# Reshaping a minibinder against a Chitinimonas tetratricopeptide repeat protein

The binder covers a mostly helical surface of a tetratricopeptide repeat protein from Chitinimonas, where leucine, isoleucine and phenylalanine side chains lie among charged ones. The target sequence may be just one domain of that protein. The binder has 63 residues arranged in four helices.

Target sequence: MGPWPGAAAVGEPLSSDTIRLLTEIGFAAAGRGLMAEAETIFSGLALLRPEAAFPYIGLAITRLNAGQPDEAVRVLERDGLSRCPGNIEIRVFLGLALRLARRGSESDKILLAVLAEAADHDAARLARALLGSP

Starting binder: MKTKEELKKIFKEAKEEGDGSSFFDFMVNAIENIDEELLKKLLKLIKDGNVEEAVEELKKHLK

Predicted structure:
Amino acid sequence: MGPWPGAAAVGEPLSSDTIRLLTEIGFAAAGRGLMAEAETIFSGLALLRPEAAFPYIGLAITRLNAGQPDEAVRVLERDGLSRCPGNIEIRVFLGLALRLARRGSESDKILLAVLAEAADHDAARLARALLGSP
Amino acid sequence: MKTKEELKKIFKEAKEEGDGSSFFDFMVNAIENIDEELLKKLLKLIKDGNVEEAVEELKKHLK
Repeated sequence: MGPWPGAAAVGEPLSSDTIRLLTEIGFAAAGRGLMAEAETIFSGLALLRPEAAFPYIGLAITRLNAGQPDEAVRVLERDGLSRCPGNIEIRVFLGLALRLARRGSESDKILLAVLAEAADHDAARLARALLGSP
Repeated sequence: MKTKEELKKIFKEAKEEGDGSSFFDFMVNAIENIDEELLKKLLKLIKDGNVEEAVEELKKHLK
């Protein structure tokens, strides 16, 4: 699924406020597993903000809610970490996706590394919750 | 596989530790603040390329 019509238009930059609100709409769609709709939004946002982490996280959550954890891992590893090397949020969501893909030892390794590097980062809350789950 | 329900549980646990100012809290709040009826309307506008119209409609709903 490609971005919305006109997303690649170079001469019409969207305001930061518009980007923020589009991101809210994208996450609302992702949380409900509306895969085509969320992909439309986050694909466009990735074009407009290629070094931002949130579009790749949104695409991954969409895949998770659609029952495709291996595809979520691929988006975060291949696209997310390529564009945003070392990003703490992406690494935490990669850990989540790995756990849901039944790759728990890989997940634990990544999440423990996040906690060792950035325990005070807000995304570390998710890492702690995942490592504390039975 | 109950991936969606596992995800909801994990997000609830992480949200309870938060103070509402993080990227994770922003994401969870966005999901909760846009109901399904409004979301359908916004998604149709975006699909048709009317992105700024969708954003203006959301602004009216939020405040």

All structures and outcomes here are computed predictions, and none has been checked by experiment. Each candidate is compared with the baseline, the best design so far. Mutations are always in the binder, and target residues are identified as such.

## 1. I31Q+L39A

I31, in helix 2, rests against target F27 and G31, while L39, in helix 3, lies on target A28 and R32. With these mutations, the binder is predicted to bind less strongly, so the starting design remains the baseline.

Q31 keeps only the G31 contact, and A39 makes no lasting contact. Trading nonpolar bulk for a polar and a short side chain probably leaves this patch poorly covered.

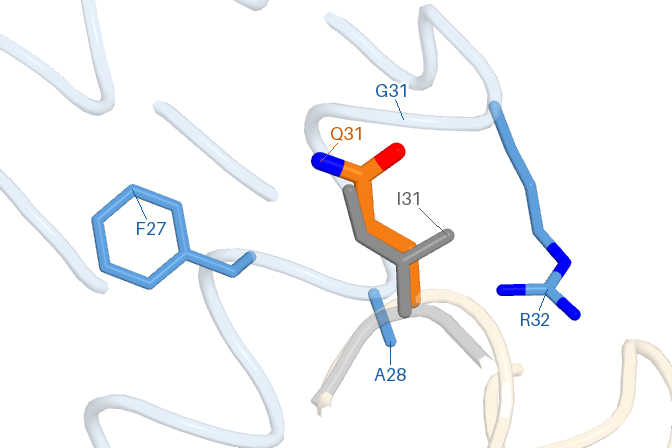
I31Q near target F27, A28, G31 and R32, with the old side chain gray, the new one orange and the target's residues blue. These views use one predicted model apiece and draw its polar contacts as dashes; the text counts only contacts that most of the models share.

## 2. S22G+E36D

S22, in the loop before helix 2, touches target D122 and hydrogen-bonds to target R125. E36, in helix 3, only grazes target R32. The pair of mutations tightens the binder's predicted grip, and this candidate becomes the baseline.

G22 largely gives up serine's contacts, but D36 forms a salt bridge with target R32. Binder F23 and I31 gain backbone hydrogen bonds to target D122 and R32, respectively. The shorter acid may position its charge better, and glycine may let the loop settle.

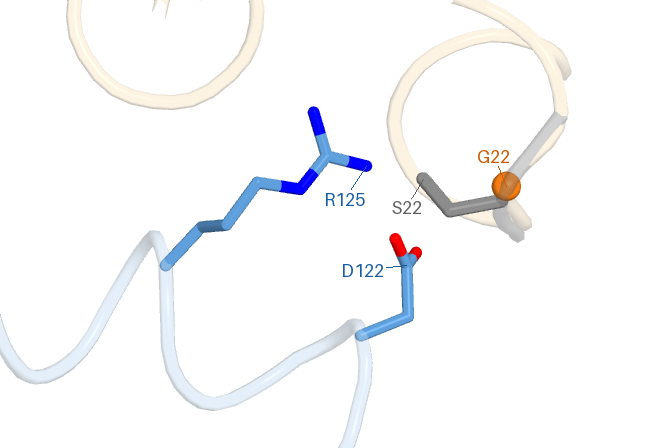
S22G with target D122 and R125.

## 3. F11H+K15D

Both positions are in helix 1. F11 sits against target I61, F93 and L96, and K15 has a backbone hydrogen bond with target R125. This variant is dropped, as it is predicted to bind worse.

H11 finds no stable partner, and D15 loses the hydrogen bond. Nearby, binder L7 slips off target L64 and L100. Histidine is probably too polar for this greasy patch, though D15 may share the blame.

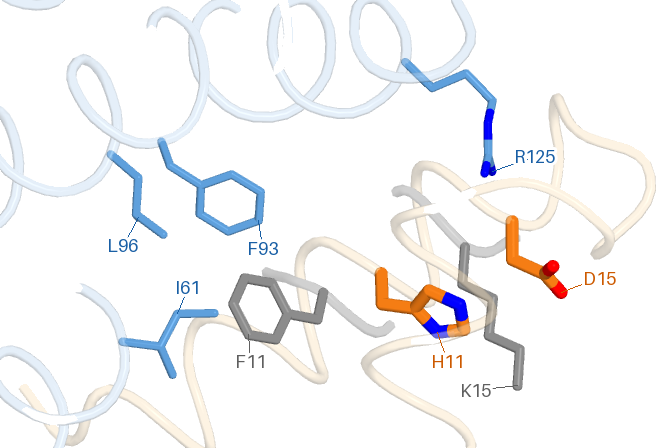
F11H+K15D with target I61, F93, L96 and R125.

## 4. A14Q+F23W

A14, in helix 1, touches target R125 and L126, with a backbone hydrogen bond to R125. F23, in helix 2, contacts target F27, I57 and F93 and has its backbone bond to D122. The modelled interaction is essentially unaffected, and the baseline stays.

Q14 adds a hydrogen bond to target R125, while W23 keeps I57 and F93 but loses F27 and D122. The gains and losses may cancel.

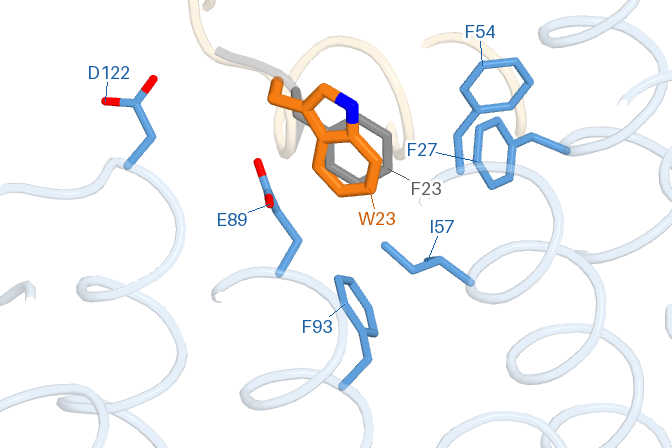
F23W among target F27, F54, I57, E89, F93 and D122.

## 5. E17Q+F24L

E17, in helix 1, touches target R125 and forms a salt bridge with target R128. F24, in helix 2, lies against target F93, R125 and L126. With these mutations, predicted affinity rises, and both are carried forward.

Q17 and L24 each keep only their contact with target R125, while binder I34 shifts from target I25 to E24. The contacts, mostly losses, do not explain the improvement.

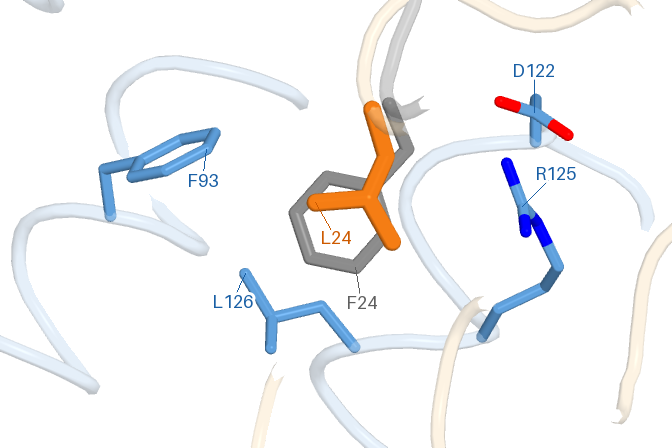
F24L with target F93, D122, R125 and L126.

## 6. L24Y+D48R

L24 touches target R125, and D48, in helix 3, has no persistent target contact. On this prediction, L24Y+D48R would make binding much weaker, so the baseline is kept.

Y24 reaches target F93, A123, R125 and L126 and hydrogen-bonds to the A123 backbone, while R48 just brushes target P5. Binder F23 loses target F54. The larger ring may displace its neighbor, or losing D48 may matter, but added contacts clearly do not guarantee a better result.

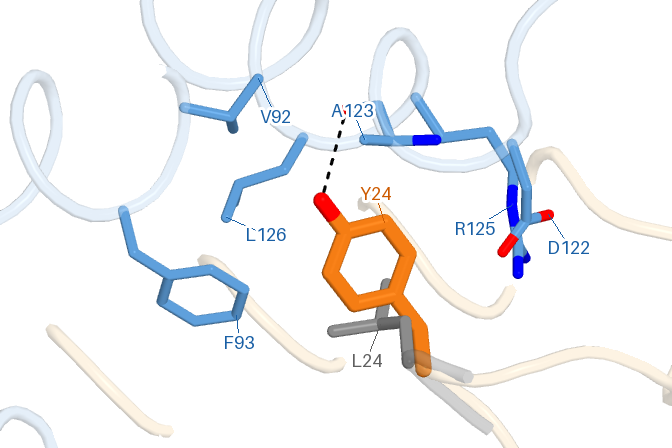
L24Y with target V92, F93, D122, A123, R125 and L126.

## 7. F26L+I46K

F26, in helix 2, spans target R20, T23, E24 and F27. I46, in helix 3, meets target W4, L22, I25 and I41. If both are mutated this way, the binder is expected to bind far less strongly, and neither change is kept.

L26 loses target T23, and K46 loses target W4 and I25. A charge in this hydrophobic cluster is a likely cost, perhaps compounded by removing the ring at 26.

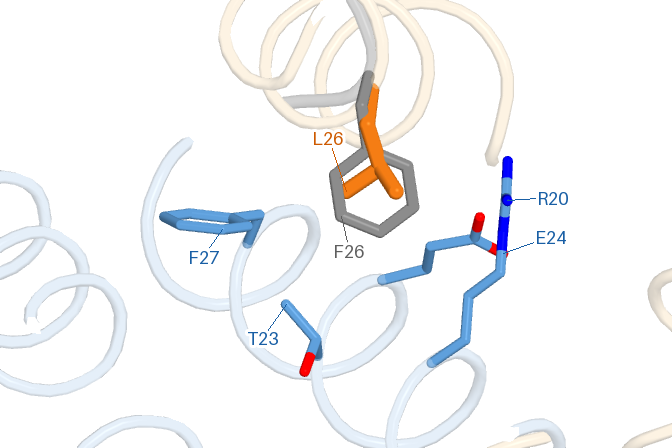
F26L with target R20, T23, E24 and F27.

## 8. L7W+D25E

L7, in helix 1, fits against target L64, L96 and L100, and D25, in helix 2, forms a salt bridge with target R125. The mutations loosen the predicted grip and are discarded.

W7 retains only L100, suggesting that tryptophan is too bulky for leucine's place. E25 keeps the salt bridge but lies near the like charge of target D122.

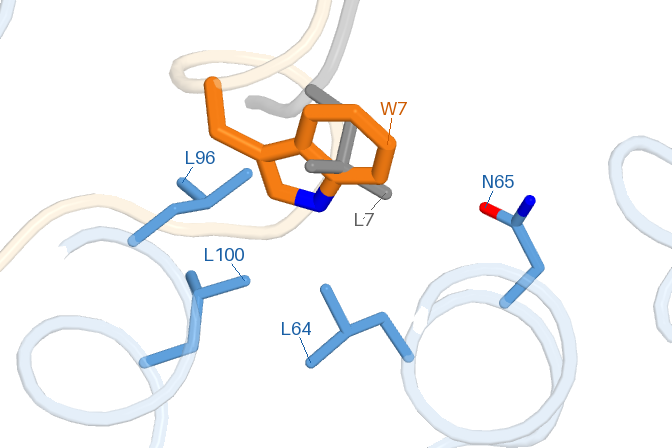
L7W with target L64, N65, L96 and L100.

## 9. A14S+I31L

A14 lies on target R125 and L126. I31 touches target F27 and G31, with a backbone hydrogen bond to R32. The variant is predicted to bind worse and is set aside.

S14 preserves alanine's contacts, whereas L31 keeps only F27. Together with candidate 1, this suggests that isoleucine's shape matters at 31, although neither candidate changes it alone.

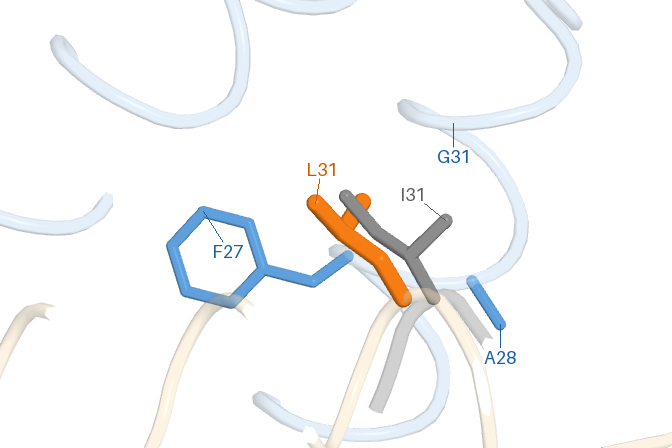
I31L with target F27, A28 and G31.

## 10. L7S+I46L

L7 covers target L64, L96 and L100, and I46 sits among target W4, L22, I25 and I41. The computed interaction suffers, leaving the baseline in place.

S7 only skims L100, and L46 loses W4. Serine is probably too small and polar to cover the target's leucines, and the altered branching at 46 may add to the cost.

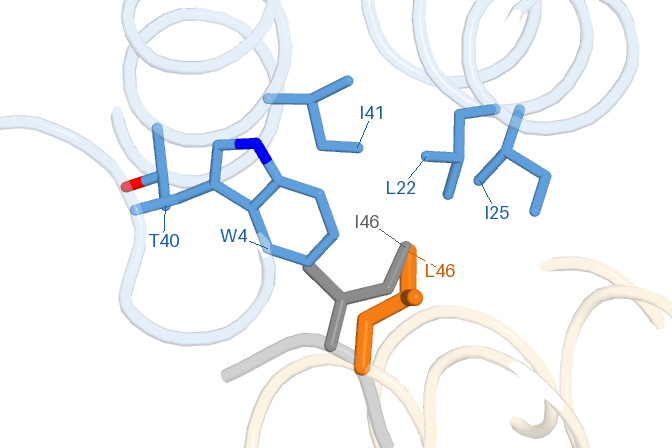
I46L with target W4, L22, I25, T40 and I41.

## 11. L43M+L58P

L43, in helix 3, touches target A29 and E37. L58, in helix 4, leans on target L21 and I25. Predicted affinity falls sharply with these mutations, and they are not adopted.

M43 contacts target E37, T40 and I41. P58 has no steady contact, and neighboring binder K59 loses target L21. Proline cannot donate a helical backbone hydrogen bond, so distortion of helix 4 is the likelier cause.

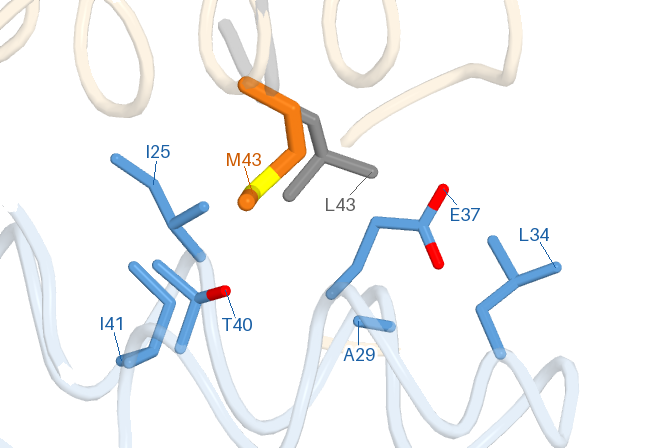
L43M with target I25, A29, L34, E37, T40 and I41.

## 12. K4G+L62M

K4, in helix 1, touches target N65, while L62, at the end of helix 4, hardly reaches target L21 and E24. On this prediction, the mutations would make binding about the same, so the baseline stands.

G4 mostly loses N65, and M62 settles against L21. Either these peripheral changes matter little or they offset each other.

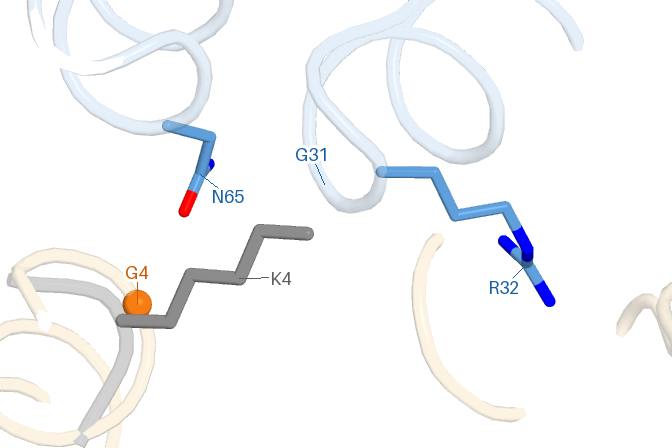
K4G with target G31, R32 and N65.

## 13. D36E+V51S

D36 forms a salt bridge with target R32, and V51, in helix 4, contacts target W4 and L22. Mutated this way, the binder is predicted to bind less strongly, and the baseline is unchanged.

E36 loses the bridge, consistent with candidate 2. S51 only grazes L22, and binder I46 also loses target W4 and L22. Both the longer acid and the small polar side chain plausibly contribute.

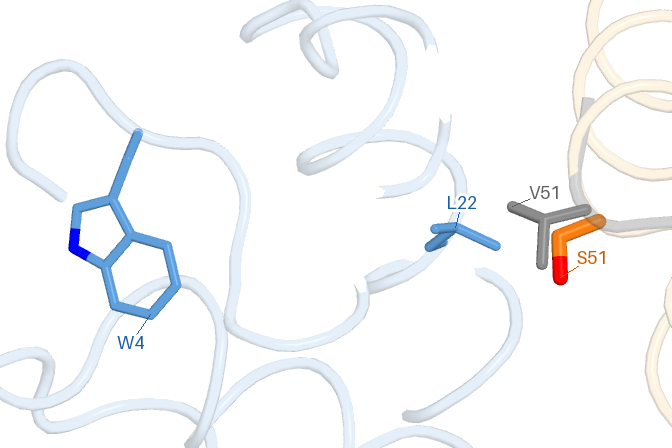
V51S with target W4 and L22.

## 14. E6K+L62K

E6, in helix 1, touches target L100, and L62 has only marginal contact with target L21 and E24. The two lysines tighten the modelled grip, making this the new baseline.

K6 largely leaves L100. K62 lies against L21 and forms a salt bridge with E24. Methionine at 62 also reaches L21 without a gain in candidate 12, so the charge pair is an attractive explanation, though K6 may help too.

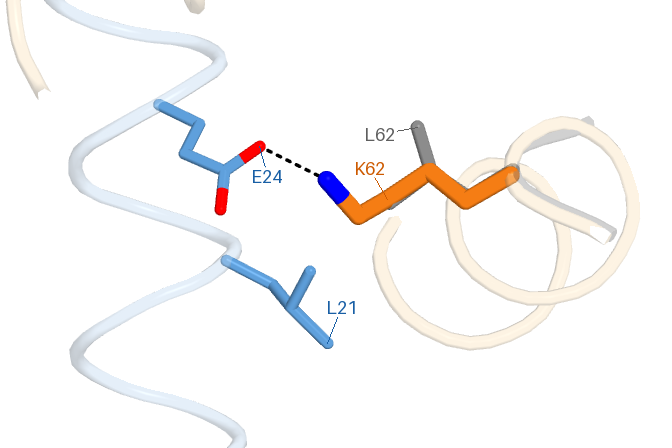
L62K with target L21 and E24.

## 15. A14I+L43Y

A14 touches target L126 and has a backbone hydrogen bond with R125, while L43 contacts target A29 and E37. The variant shows no clear gain or loss in predicted binding and is not carried forward.

I14 adds packing against R125. Y43 exchanges A29 for target T40, to which it hydrogen-bonds. Both sites seem to have room for larger side chains.

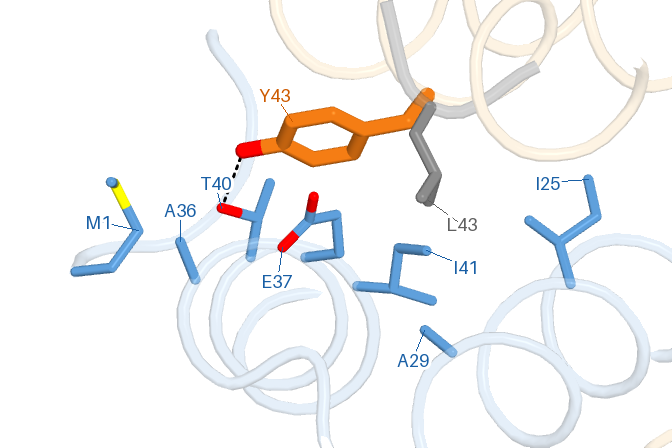
L43Y with target M1, I25, A29, A36, E37, T40 and I41.

## 16. A30L+D48S

A30, in helix 2, sits against target E24, and D48 just brushes target P5. The predicted interaction suffers badly, so the baseline holds.

L30 reaches target F27, while binder F23 loses that residue, which suggests crowding. S48 still scarcely meets P5. However, both candidates that replace D48 fare far worse, so it may have a role that target contacts do not reveal.

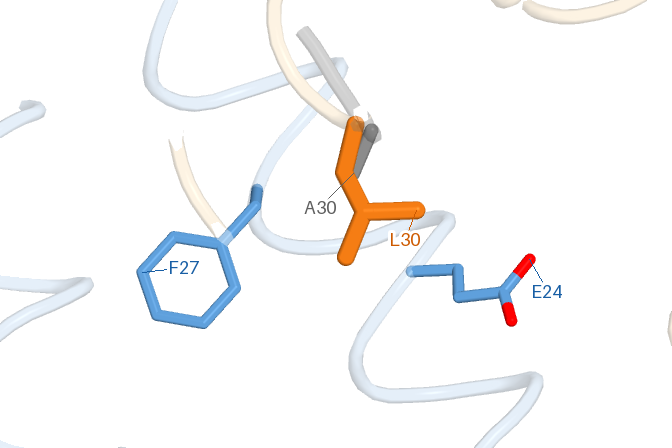
A30L with target E24 and F27.

## 17. K4R+V51I

In this baseline, K4 touches target R32 and N65 and hydrogen-bonds to the R32 backbone. V51 contacts target W4 and L22. Predicted affinity holds roughly steady with these mutations, and the baseline is retained.

R4 moves its hydrogen bond to the N65 backbone, and I51 keeps only L22. Both changes preserve side-chain character, which may be why they are tolerated.

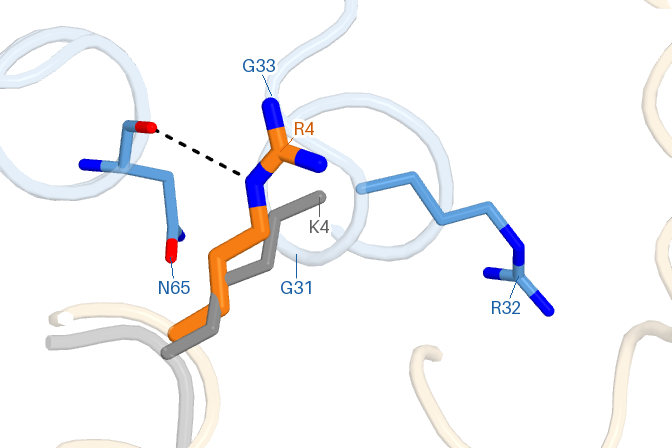
K4R with target G31, R32, G33 and N65.

## 18. K15M+F26K

K15 has its backbone hydrogen bond with target R125, and F26 covers target R20, T23, E24 and F27. On this prediction, the pair would make binding weaker, so it is dropped.

M15 loses the bond, as D15 does in candidate 3. K26 makes no sustained contact, despite the nearby acidic target E24. This patch probably needs a broad ring more than a complementary charge.

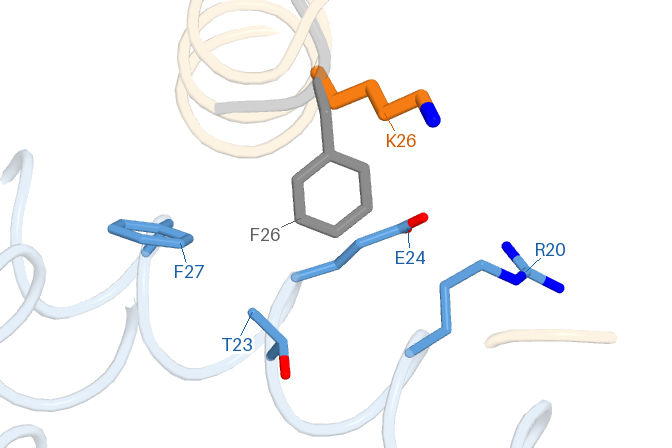
F26K with target R20, T23, E24 and F27.

## 19. D35L+I46V

D35, in the loop before helix 3, only grazes target R32. I46 contacts target W4, L22, I25 and I41. With these mutations, the binder is expected to bind about as strongly, and the baseline stays.

L35 remains marginal, and V46 keeps W4 and I41. Unlike lysine and leucine, valine shares isoleucine's branching near the backbone and retains W4, which may explain the tolerance.

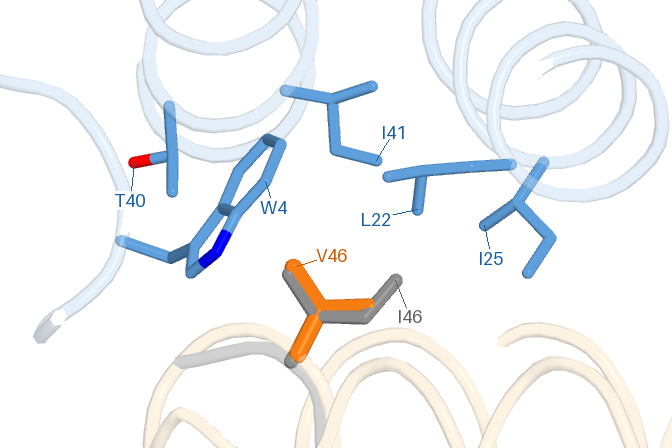
I46V with target W4, L22, I25, T40 and I41.

## The best design and what the target favors

Candidate 14 is the best overall, combining S22G+E36D, E17Q+F24L and E6K+L62K. Its interface is modelled with confidence, and it is predicted to bind far better than the starting design.

Final binder: MKTKEKLKKIFKEAKEQGDGSGFLDFMVNAIENIDDELLKKLLKLIKDGNVEEAVEELKKHKK

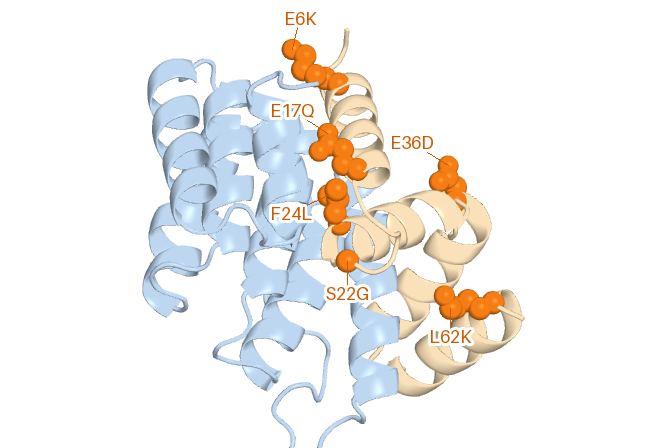
The final complex, with the target pale blue, the binder pale orange and side chains that differ from the start as orange spheres.

Because mutations come in pairs, individual roles remain inferences. The predictions favor keeping the hydrophobic framework: binder L7 and F11 over the target's L64, F93 and L96 patch, and F23, F26 and I31 around target F27. Further along, they favor L39 on target A28, isoleucine or valine at 46 and 51 by target W4 and L22, and L58 on target L21 and I25.

Around this framework, the predictions favor aspartate at binder 36 for target R32, lysine at 62 for target E24, and retaining K15 and D25 by target R125. Glycine at 22 and leucine at 24 accompany gains, while positions 4, 14, 35 and 43 accept some variation. The changes to avoid are polar or charged side chains at the hydrophobic anchors, added bulk at 7, 24 or 30, proline within helix 4 and, tentatively, replacing D48.